Side-chain changes in a minibinder against a DUF2480 family protein

The target was a DUF2480 family protein from unclassified Crocinitomicaceae.

Target sequence: MDDPIRNRIEESGLVQLDLAALLRERTLRNLDLAPQLWQGLAIREREFRNWLKGLDLAPFEGADVAVHCSTEAIVPEWVWMLVTSKLQGVASSVHDCAPAGLEAAVLHRIAEELDPTTFEGKRVVVKGCGLKSGAGPAMRIVERLQPVVKLLMFGEPCSTVPVYKSR

Starting sequence of the 75-residue minibinder: MEIIELGKKDVFLASKQRGDRLKIYLLRYGRGSKDAEVLEELVITPSEVTERQERRFLQALKDFAERQREELAAQ

The predicted pose of the binder on its target:
């Protein structure tokens, strides 16, 4: 560790929560159910279950997965449960969203699952991903961390916007 | 959801509903055969079907039945 600026930040008790970096560490995958449906419209239960039994799980290992249907199909609720069940113990998370919505869904999950005890008494700077994932993840971070942090800010270590300060 | 006959008597729609689970069978009788061949067995949840989805589904069933009749006539 040779960066004097980085050393000063660490000594001040400043913690950076970089949403873009957290997202970049994730492996994102899509699973479209439409090809497995009759005419892209309805389920053939026996054929679907057989396809699911033979599904190659390697691409989904450790991944956040968007399970979706690209057609306007009649997909029963229990079909979504079957797919989710198959991915348990394999995928990191499973989401019922289009591919374009997966990043936002993952960020929401990350925010909701933060361990607040690791931030207790810290001065936290939240570096956002912009608004293409919506404001929701940042709002969840405030809800999750405000009870335990000394200071909550938005931006970068050298350029912050204060959000909350404890007494 | 409305269940409709798929045209002529050699291709039929049969259905069985148990609660909110509707199975739809597409059946075809061969020439001179008493036994029906199950072409497809579909499952839907009627309470989850929108009016647009229903119309598309019924049209797809009709189109499928017409294709099956054409294939049967051509042997």
């Amino acid at each position: 560790m040779d960066d004097p600026i980085r050393n000063r930040i660490e000594e001040s008790g400043l913690v950076q929560l970089d949403l873009a970096a957290l997202l970049r560490e994730r492996t994102l995958r899509n699973l479209d159910l439409a090809p497995q449906l009759w005419q892209g419209l309805a389920i053939r239960e026996r054929e679907f279950r057989n396809w699911l039994k033979g599904l190659d799980l390697a691409p989904f290992e450790g991944a956040d997965v968007a399970v979706h249907c690209s057609t306007e199909a009649i997909v029963p609720e229990w079909v979504w449960m079957l797919v989710t069940s198959k991915l348990q113990g394999v995928a990191s998370s499973v989401h019922d969203c289009a591919p374009a919505g997966l990043e936002a869904a993952v960020l929401h999950r990350i925010a909701e699952e933060l361990d607040p005890t690791t931030f207790e008494g810290k001065r936290v700077v939240v570096k956002g991903c912009g608004l293409k994932s919506g404001a929701g993840p940042a709002m969840r971070i405030v809800e999750r961390l405000q009870p335990v942090v000394k200071l909550l800010m938005f931006g970068e270590p050298c350029s912050t916007v204060p959000v909350y300060k404890s007494r | 959801m409305e269940i409709i006959e798929l045209g002529k008597k050699d291709v039929f729609l049969a259905s069985k509903q148990r609660g909110d689970r509707l199975k739809i069978y597409l059946l075809r009788y061969g020439r001179g055969s008493k036994d029906a061949e199950v072409l497809e067995e579909l499952v839907i949840t009627p309470s989850e079907v929108t009016e647009r989805q229903e119309r598309r589904f019924l049209q797809a069933l009709k189109d499928f039945a017409e294709r099956q009749r054409e294939e049967l006539a051509a042997q």

Every structure and binding outcome described here was predicted by computation rather than measured.

The first trial made the change T45S in a binder loop, where Thr45 only grazed the target's Pro76 and Trp78. The modelled interaction got stronger, and this variant became the working design. Ser45 brushed the same residues just as lightly. Serine keeps the hydroxyl of threonine and lacks its methyl group, which may have let the loop settle more easily, but the contacts offered no clear explanation.

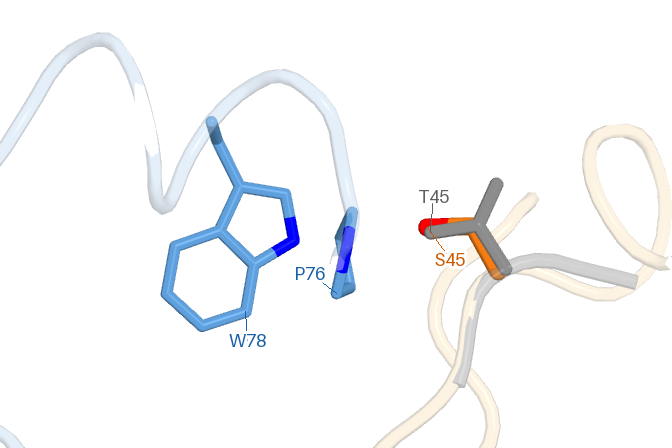
T45S beside target Pro76 and Trp78, with the old side chain in gray, the new one in orange and the target's residues in blue. Dashes in these pictures mark polar contacts in a single prediction; only those that persist from model to model count as bonds in the text.

The second trial, G32L, replaced a binder loop glycine that had no lasting contact with the target. Predicted binding stayed about the same, and the change was not kept. Leu32 found no partner on the target either, so the added hydrophobic surface presumably had nothing to contribute.

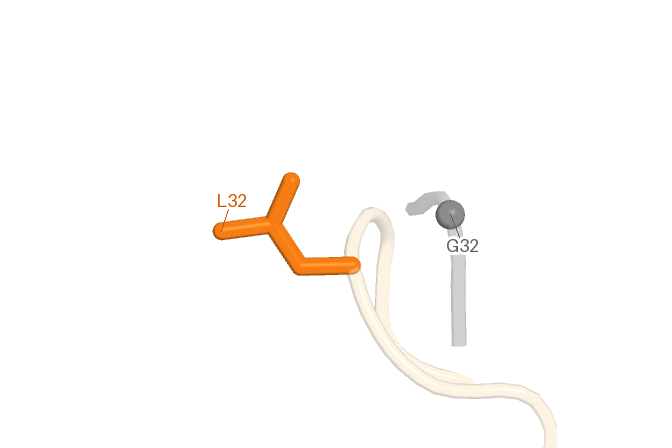
G32L, with no target residue near enough to be drawn.

The third trial combined E2R+V11P+R18K+R56L. The binder's Glu2, Val11 and Arg18 did not engage the target, whereas Arg56, in the second helix, formed a salt bridge with target Glu72 and a hydrogen bond to its backbone. The result was a large predicted gain, and all four changes entered the working design.

Leu56 lay against Glu72, trading the polar bonds for packing, while the other three new residues remained out of contact. Elsewhere, binder Leu42 reached target Ala42, and binder Glu40 came near the like-charged target Glu47. Packing was lost between binder Val43 and target Ile43, and between binder Phe64 and target Trp38. Leucine may have suited the aliphatic part of Glu72, whose charge already had a partner in binder Arg52. However, the other changes could have acted through the binder's fold, and none of the four could be credited alone.

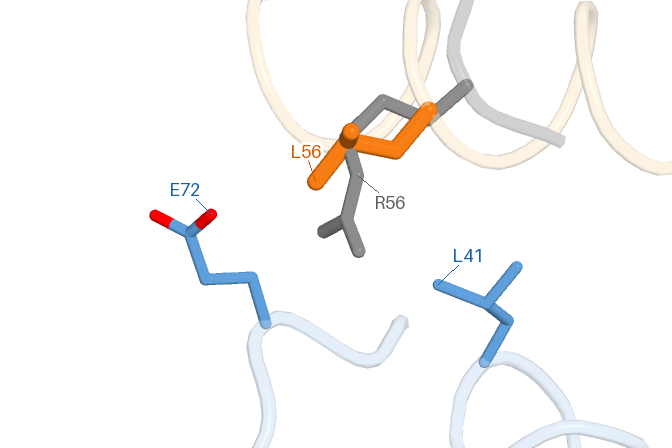
R56L with target Leu41 and Glu72.

In the fourth trial, I44Y altered the binder's third strand, where Ile44 rested against target Ile74. The modelled interaction got weaker, so isoleucine stayed. Tyr44 still met Ile74, which suggested that the loss came from a poorer fit of the larger, hydroxyl-bearing ring on this nonpolar surface.

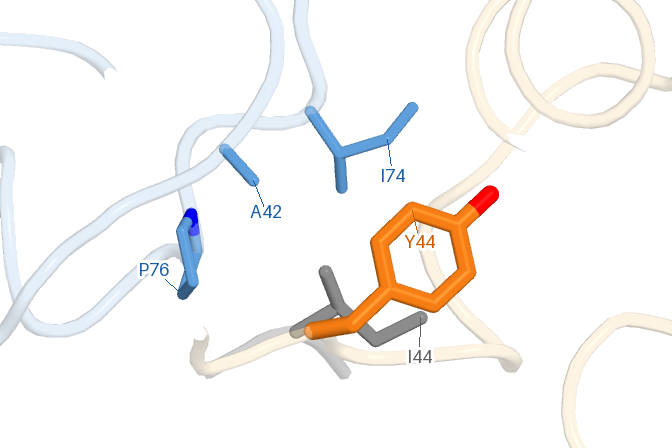
I44Y with target Ala42, Ile74 and Pro76.

The fifth trial repeated G32L on the updated working design, in which Gly32 still did not engage the target. There was again no appreciable predicted gain or loss, and glycine was retained. As before, the leucine made no stable contact across the interface.

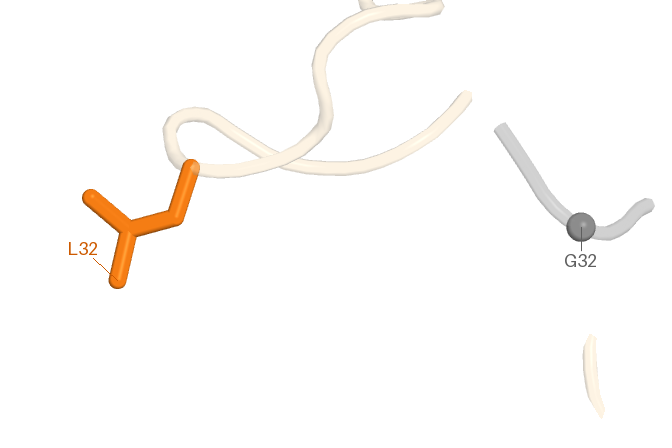
G32L, with the old binder laid onto the new pose and no target residue close enough to draw.

The sixth trial introduced R21Q+R52H+L56Q+F64L. Arg21, on the binder's second strand, formed a salt bridge with target Glu45. In the second helix, Arg52 and Leu56 both lay against target Glu72, the arginine also pairing with its charge, while Phe64 no longer had a regular partner. A large predicted loss followed, and the set was discarded. The variant could not be placed reliably on the target, leaving its contacts unknown. Removing the salt bridges to both glutamates was a plausible cause, although this trial could not separate the four changes.

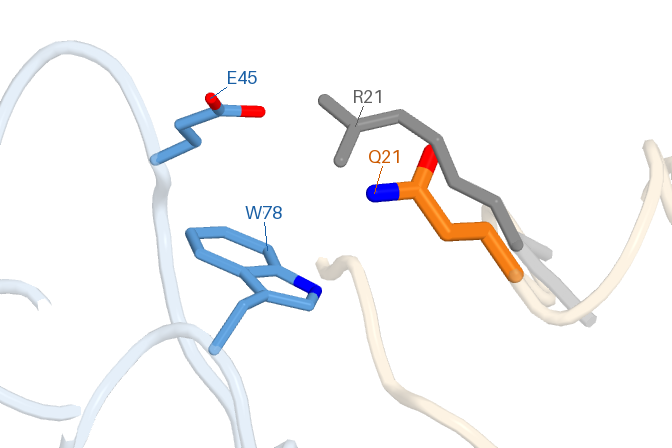
R21Q with target Glu45 and Trp78, the variant laid onto the earlier design's pose.

The seventh trial, R67K, concerned an arginine in the binder's second helix that had no persistent target contact. The modelled interaction was essentially unchanged, and Arg67 remained. Lys67 kept the positive charge and likewise stayed clear of the target, which probably explained the indifference.

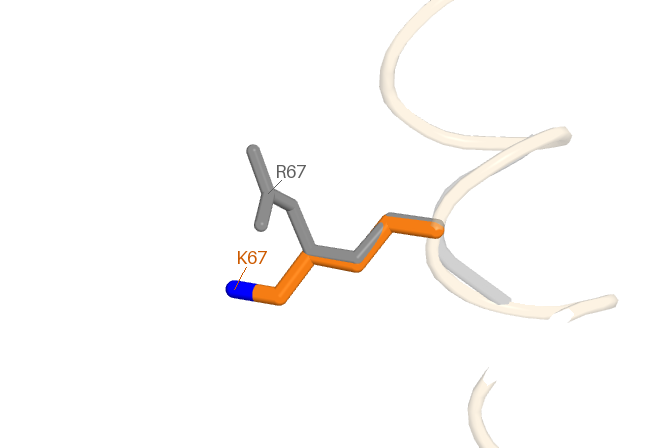
R67K, with no target residue within drawing range.

The eighth trial made the change E40A in the third strand. Binder Glu40 leaned on target Trp38 and formed a salt bridge with target Arg44, but it also sat close to the negative charge of target Glu47. The modelled interaction became much weaker, and the change was rejected. No dependable binding arrangement emerged. Alanine can offer neither the charge nor the reach of glutamate, so the salt bridge and packing together seemed to be worth more than relief from any repulsion.

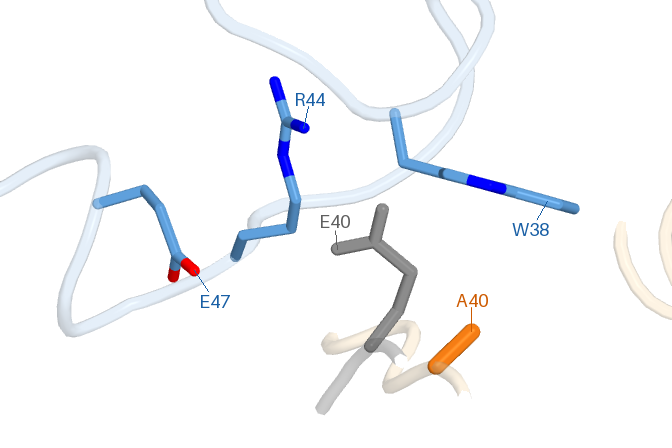
E40A with target Trp38, Arg44 and Glu47, the variant superimposed on the earlier design's pose.

In the ninth trial, G7I replaced a glycine in the binder's first helix that had no steady partner on the target. This brought a predicted gain, and Ile7 was carried forward. The isoleucine did not engage the target itself, but binder Leu42 now packed against target Arg44, and binder Val43 regained its packing with target Ile43. Glycine tends to destabilize helices, so its replacement may have steadied the fold and helped to seat the third strand indirectly.

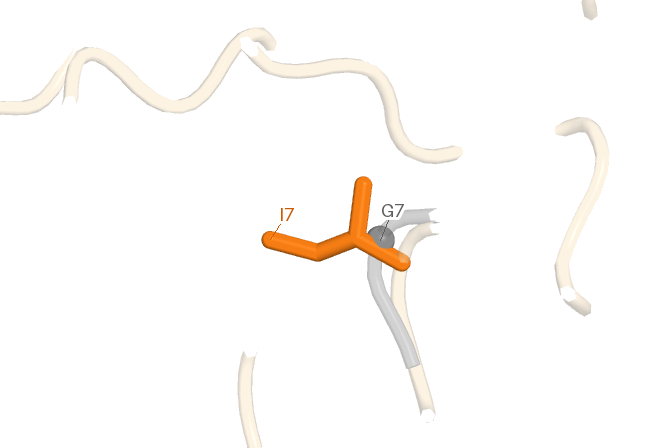
G7I, with no target residue close enough to appear.

The tenth trial, I44R, returned to the binder isoleucine that rested on target Ile74. The predicted loss was large, and Ile44 was kept. The variant's position on the target was too uncertain for contacts to be assigned. Placing a charge against a nonpolar surface is generally costly, and together with the tyrosine result this suggested a site suited to a compact hydrophobic side chain.

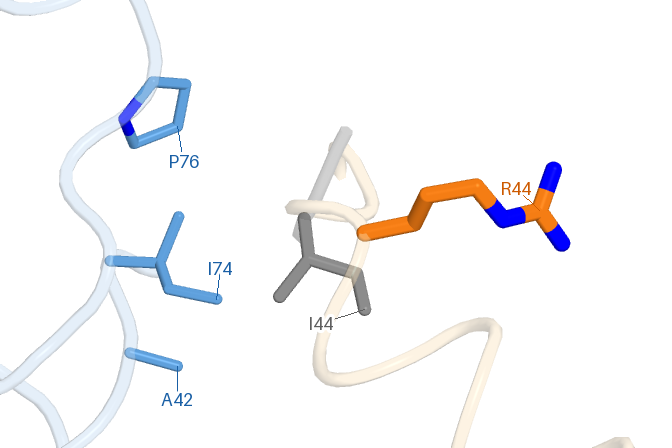
I44R with target Ala42, Ile74 and Pro76.

The eleventh trial combined E41R+L42F+S45P+L61A. Binder Glu41 lightly brushed target Ile43, Arg44 and Glu45, and its neighbour Leu42 lay against target Trp38, Ala42 and Arg44. Binder Ser45 by now rested on target Pro76, and binder Leu61 on Trp38. The modelled interaction got far weaker, and none of the changes was adopted.

Phe42 and Pro45 kept their predecessors' partners, and Arg41 only skimmed Ile43 and Arg44. Ala61 scarcely reached Trp38, and binder Val43 lost its packing against target Ile43. Thinner cover over the tryptophan may have mattered, as may a strand disturbed by the bulkier ring or the rigid proline, but the loss could not be assigned to one change.

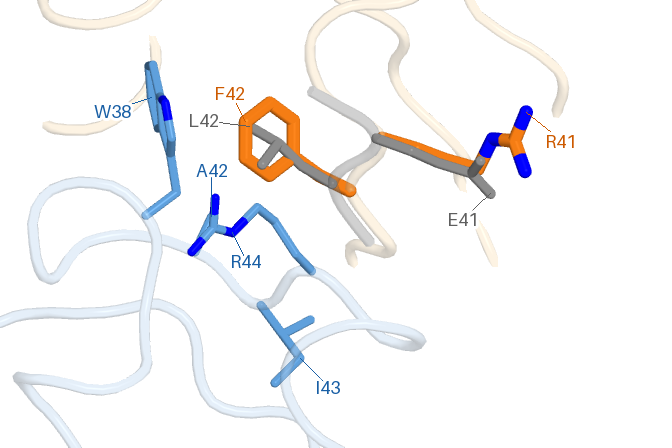
L42F and E41R with target Trp38, Ala42, Ile43 and Arg44.

The twelfth trial made the change V49M in a binder loop, where Val49 was in contact with target Ile74. It produced a large predicted loss and was dropped. Met49 still touched Ile74, but the packing of binder Val43 against target Ile43 disappeared. The longer side chain may have nudged the nearby strand out of place; hydrophobic character alone was apparently not enough here.

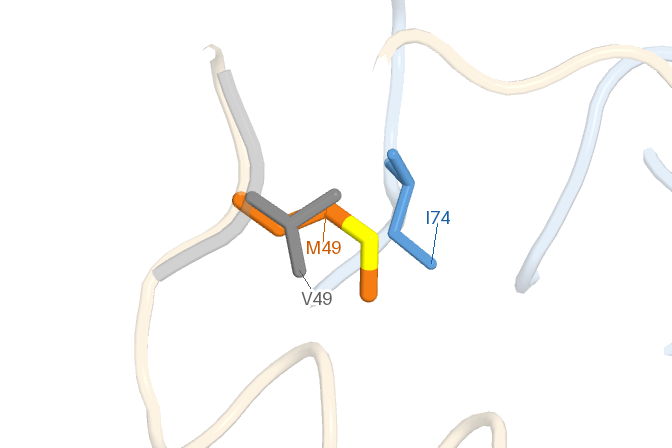
V49M with target Ile74.

In the thirteenth trial, S45N replaced the binder serine lying against target Pro76. The modelled interaction held roughly level, and the working design kept Ser45. Asn45 met the same proline. Serine and asparagine both lack the branching next to the backbone that threonine has, a possible reason why the position accepted them about equally.

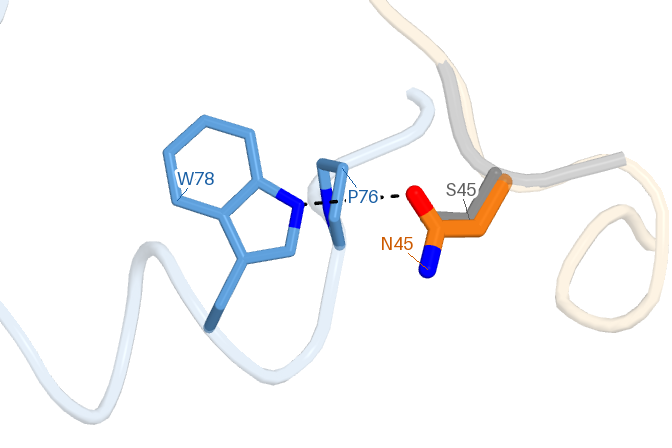
S45N with target Pro76 and Trp78.

The fourteenth trial, F57Q, changed a residue of the binder's second helix whose ring spanned target Trp38, Ala42 and Ile74. Predicted binding weakened sharply, and Phe57 was retained. The prediction gave no trustworthy placement for the variant. A flexible, polar amide was probably a poor substitute for a broad ring that joined the hydrophobic patches around Trp38 and Ile74.

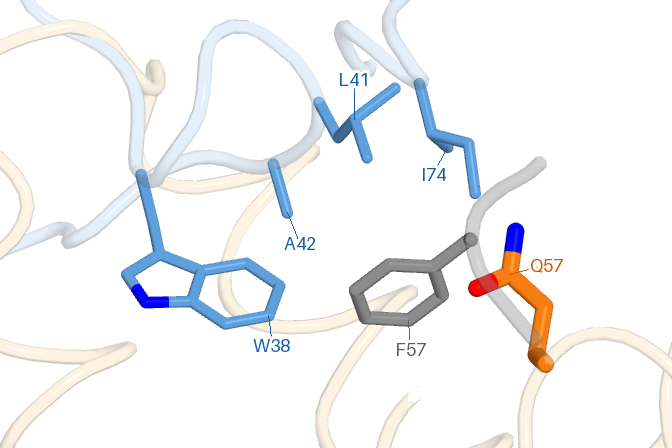
F57Q with target Trp38, Leu41, Ala42 and Ile74, the variant laid onto the earlier design's pose.

The fifteenth trial made the change V43A in the third strand. Binder Val43 shared a backbone-to-backbone hydrogen bond with target Ile43 and packed against both that residue and target Trp78. The outcome was a large predicted loss, so valine stayed. No well-defined complex was obtained. Alanine can in principle make the same backbone bond, so the likely deficits were the missing side-chain packing and alanine's lower preference for a strand conformation.

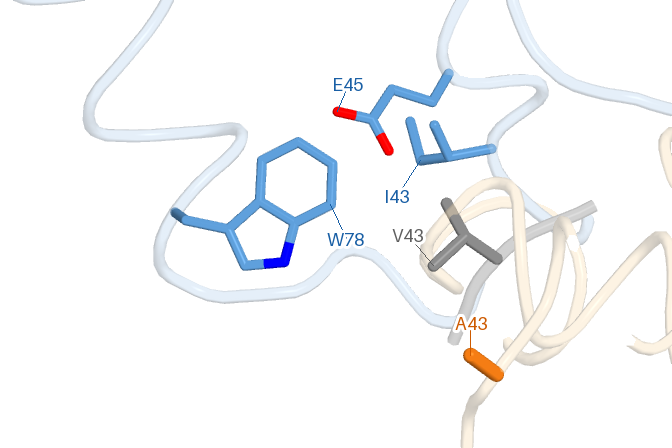
V43A with target Ile43, Glu45 and Trp78, the variant overlaid on the earlier design's pose.

The sixteenth trial, R21M, replaced the binder arginine that paired with target Glu45. The modelled interaction was much weaker, and the change was set aside. Here too, the binder's position was unresolved. Methionine is long and flexible but uncharged, which pointed to the salt bridge as the important feature. This agreed with the sixth trial, in which the same charge had been removed alongside other changes.

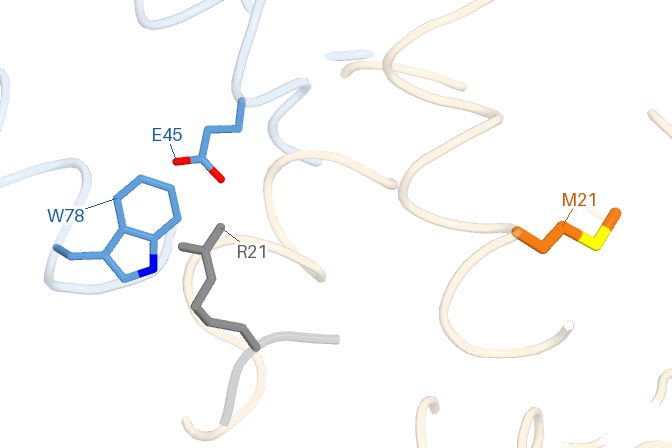
R21M with target Glu45 and Trp78, the variant laid onto the earlier design's pose.

In the seventeenth trial, E48H altered a binder loop residue that touched target Pro76 and Glu77. Glu48 also formed a hydrogen bond to the backbone of Glu77, while lying near its like charge. Predicted binding was about the same, and Glu48 remained. His48 made no lasting target contact, and the variant also lost the packing of binder Val43 on target Ile43 and the salt bridge from binder Arg52 to target Glu72. Relief of charge repulsion may have offset these losses, though the contacts alone did not account for the even result.

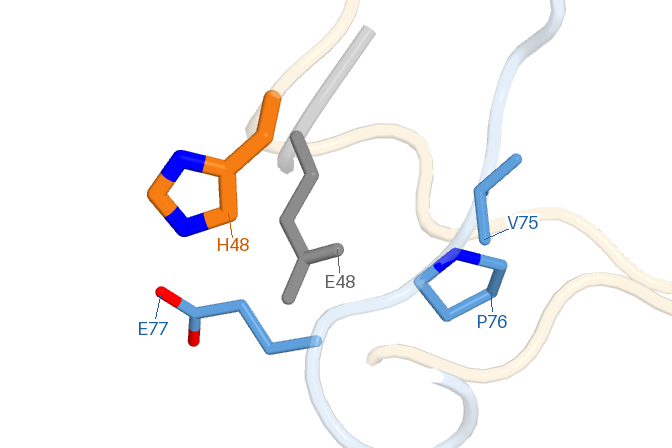
E48H with target Val75, Pro76 and Glu77.

The eighteenth trial combined I44M+E48F+F57W+A60F. Binder Ile44 touched target Ile74, and binder Glu48 touched target Pro76 and Glu77. In the binder's second helix, Phe57 covered target Trp38, Ala42 and Ile74, and Ala60 sat against Trp38. Together the changes gave a large predicted loss and were not kept. With no reliable model of the complex, the new contacts could not be read. Crowding was a reasonable inference, particularly with larger rings at both 57 and 60 competing for space beside Trp38, but no individual change was isolated.

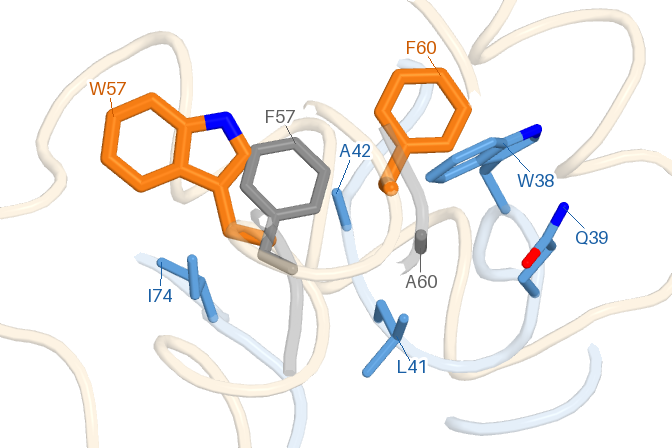
F57W and A60F with target Trp38, Gln39, Leu41, Ala42 and Ile74, the variant superimposed on the earlier design's pose.

The best design overall was the working design from the ninth trial, carrying E2R+G7I+V11P+R18K+T45S+R56L. Its modelled interaction was far stronger than that of the starting design, and its interface was predicted with confidence.

Final sequence: MRIIELIKKDPFLASKQKGDRLKIYLLRYGRGSKDAEVLEELVISPSEVTERQERLFLQALKDFAERQREELAAQ

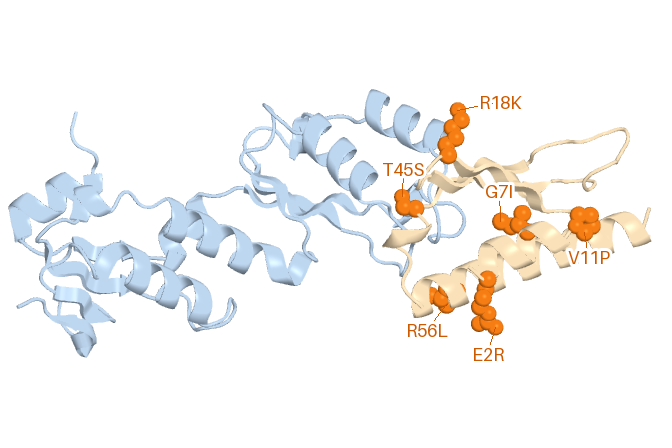
The whole final complex, with the target in pale blue, the binder in pale orange and the side chains that differ from the start as orange spheres.

The predictions favored a binder that covered the target's Trp38, Ala42 and Ile74 with closely fitted nonpolar side chains. Binder Phe57 spanned this surface, with Leu26, Leu42, Ala60 and Leu61 gathered around the tryptophan, although those four were never changed singly. Target Ile74 was best served by the compact, branched Ile44 and Val49 of the binder. Alongside them, binder Val43 supplied both a backbone hydrogen bond to target Ile43 and packing against target Trp78.

Around this core, the predictions favored complementary charges: binder Arg21 opposite target Glu45, and binder Glu40 opposite target Arg44. Binder Arg52 and Leu56 shared target Glu72, though the evidence for both came only from combined changes. Serine was preferred to threonine at binder position 45, with asparagine about as good as serine, and isoleucine was preferred to glycine at position 7 despite making no direct contact. The changes tried at 32, 48 and 67 made little difference. The things to avoid, on these predictions, were removing the charged side chain at 21 or 40, shrinking Val43, putting polar groups at 44 or 57, and adding length or bulk where the binder already fitted against Ile74 and, less certainly, Trp38.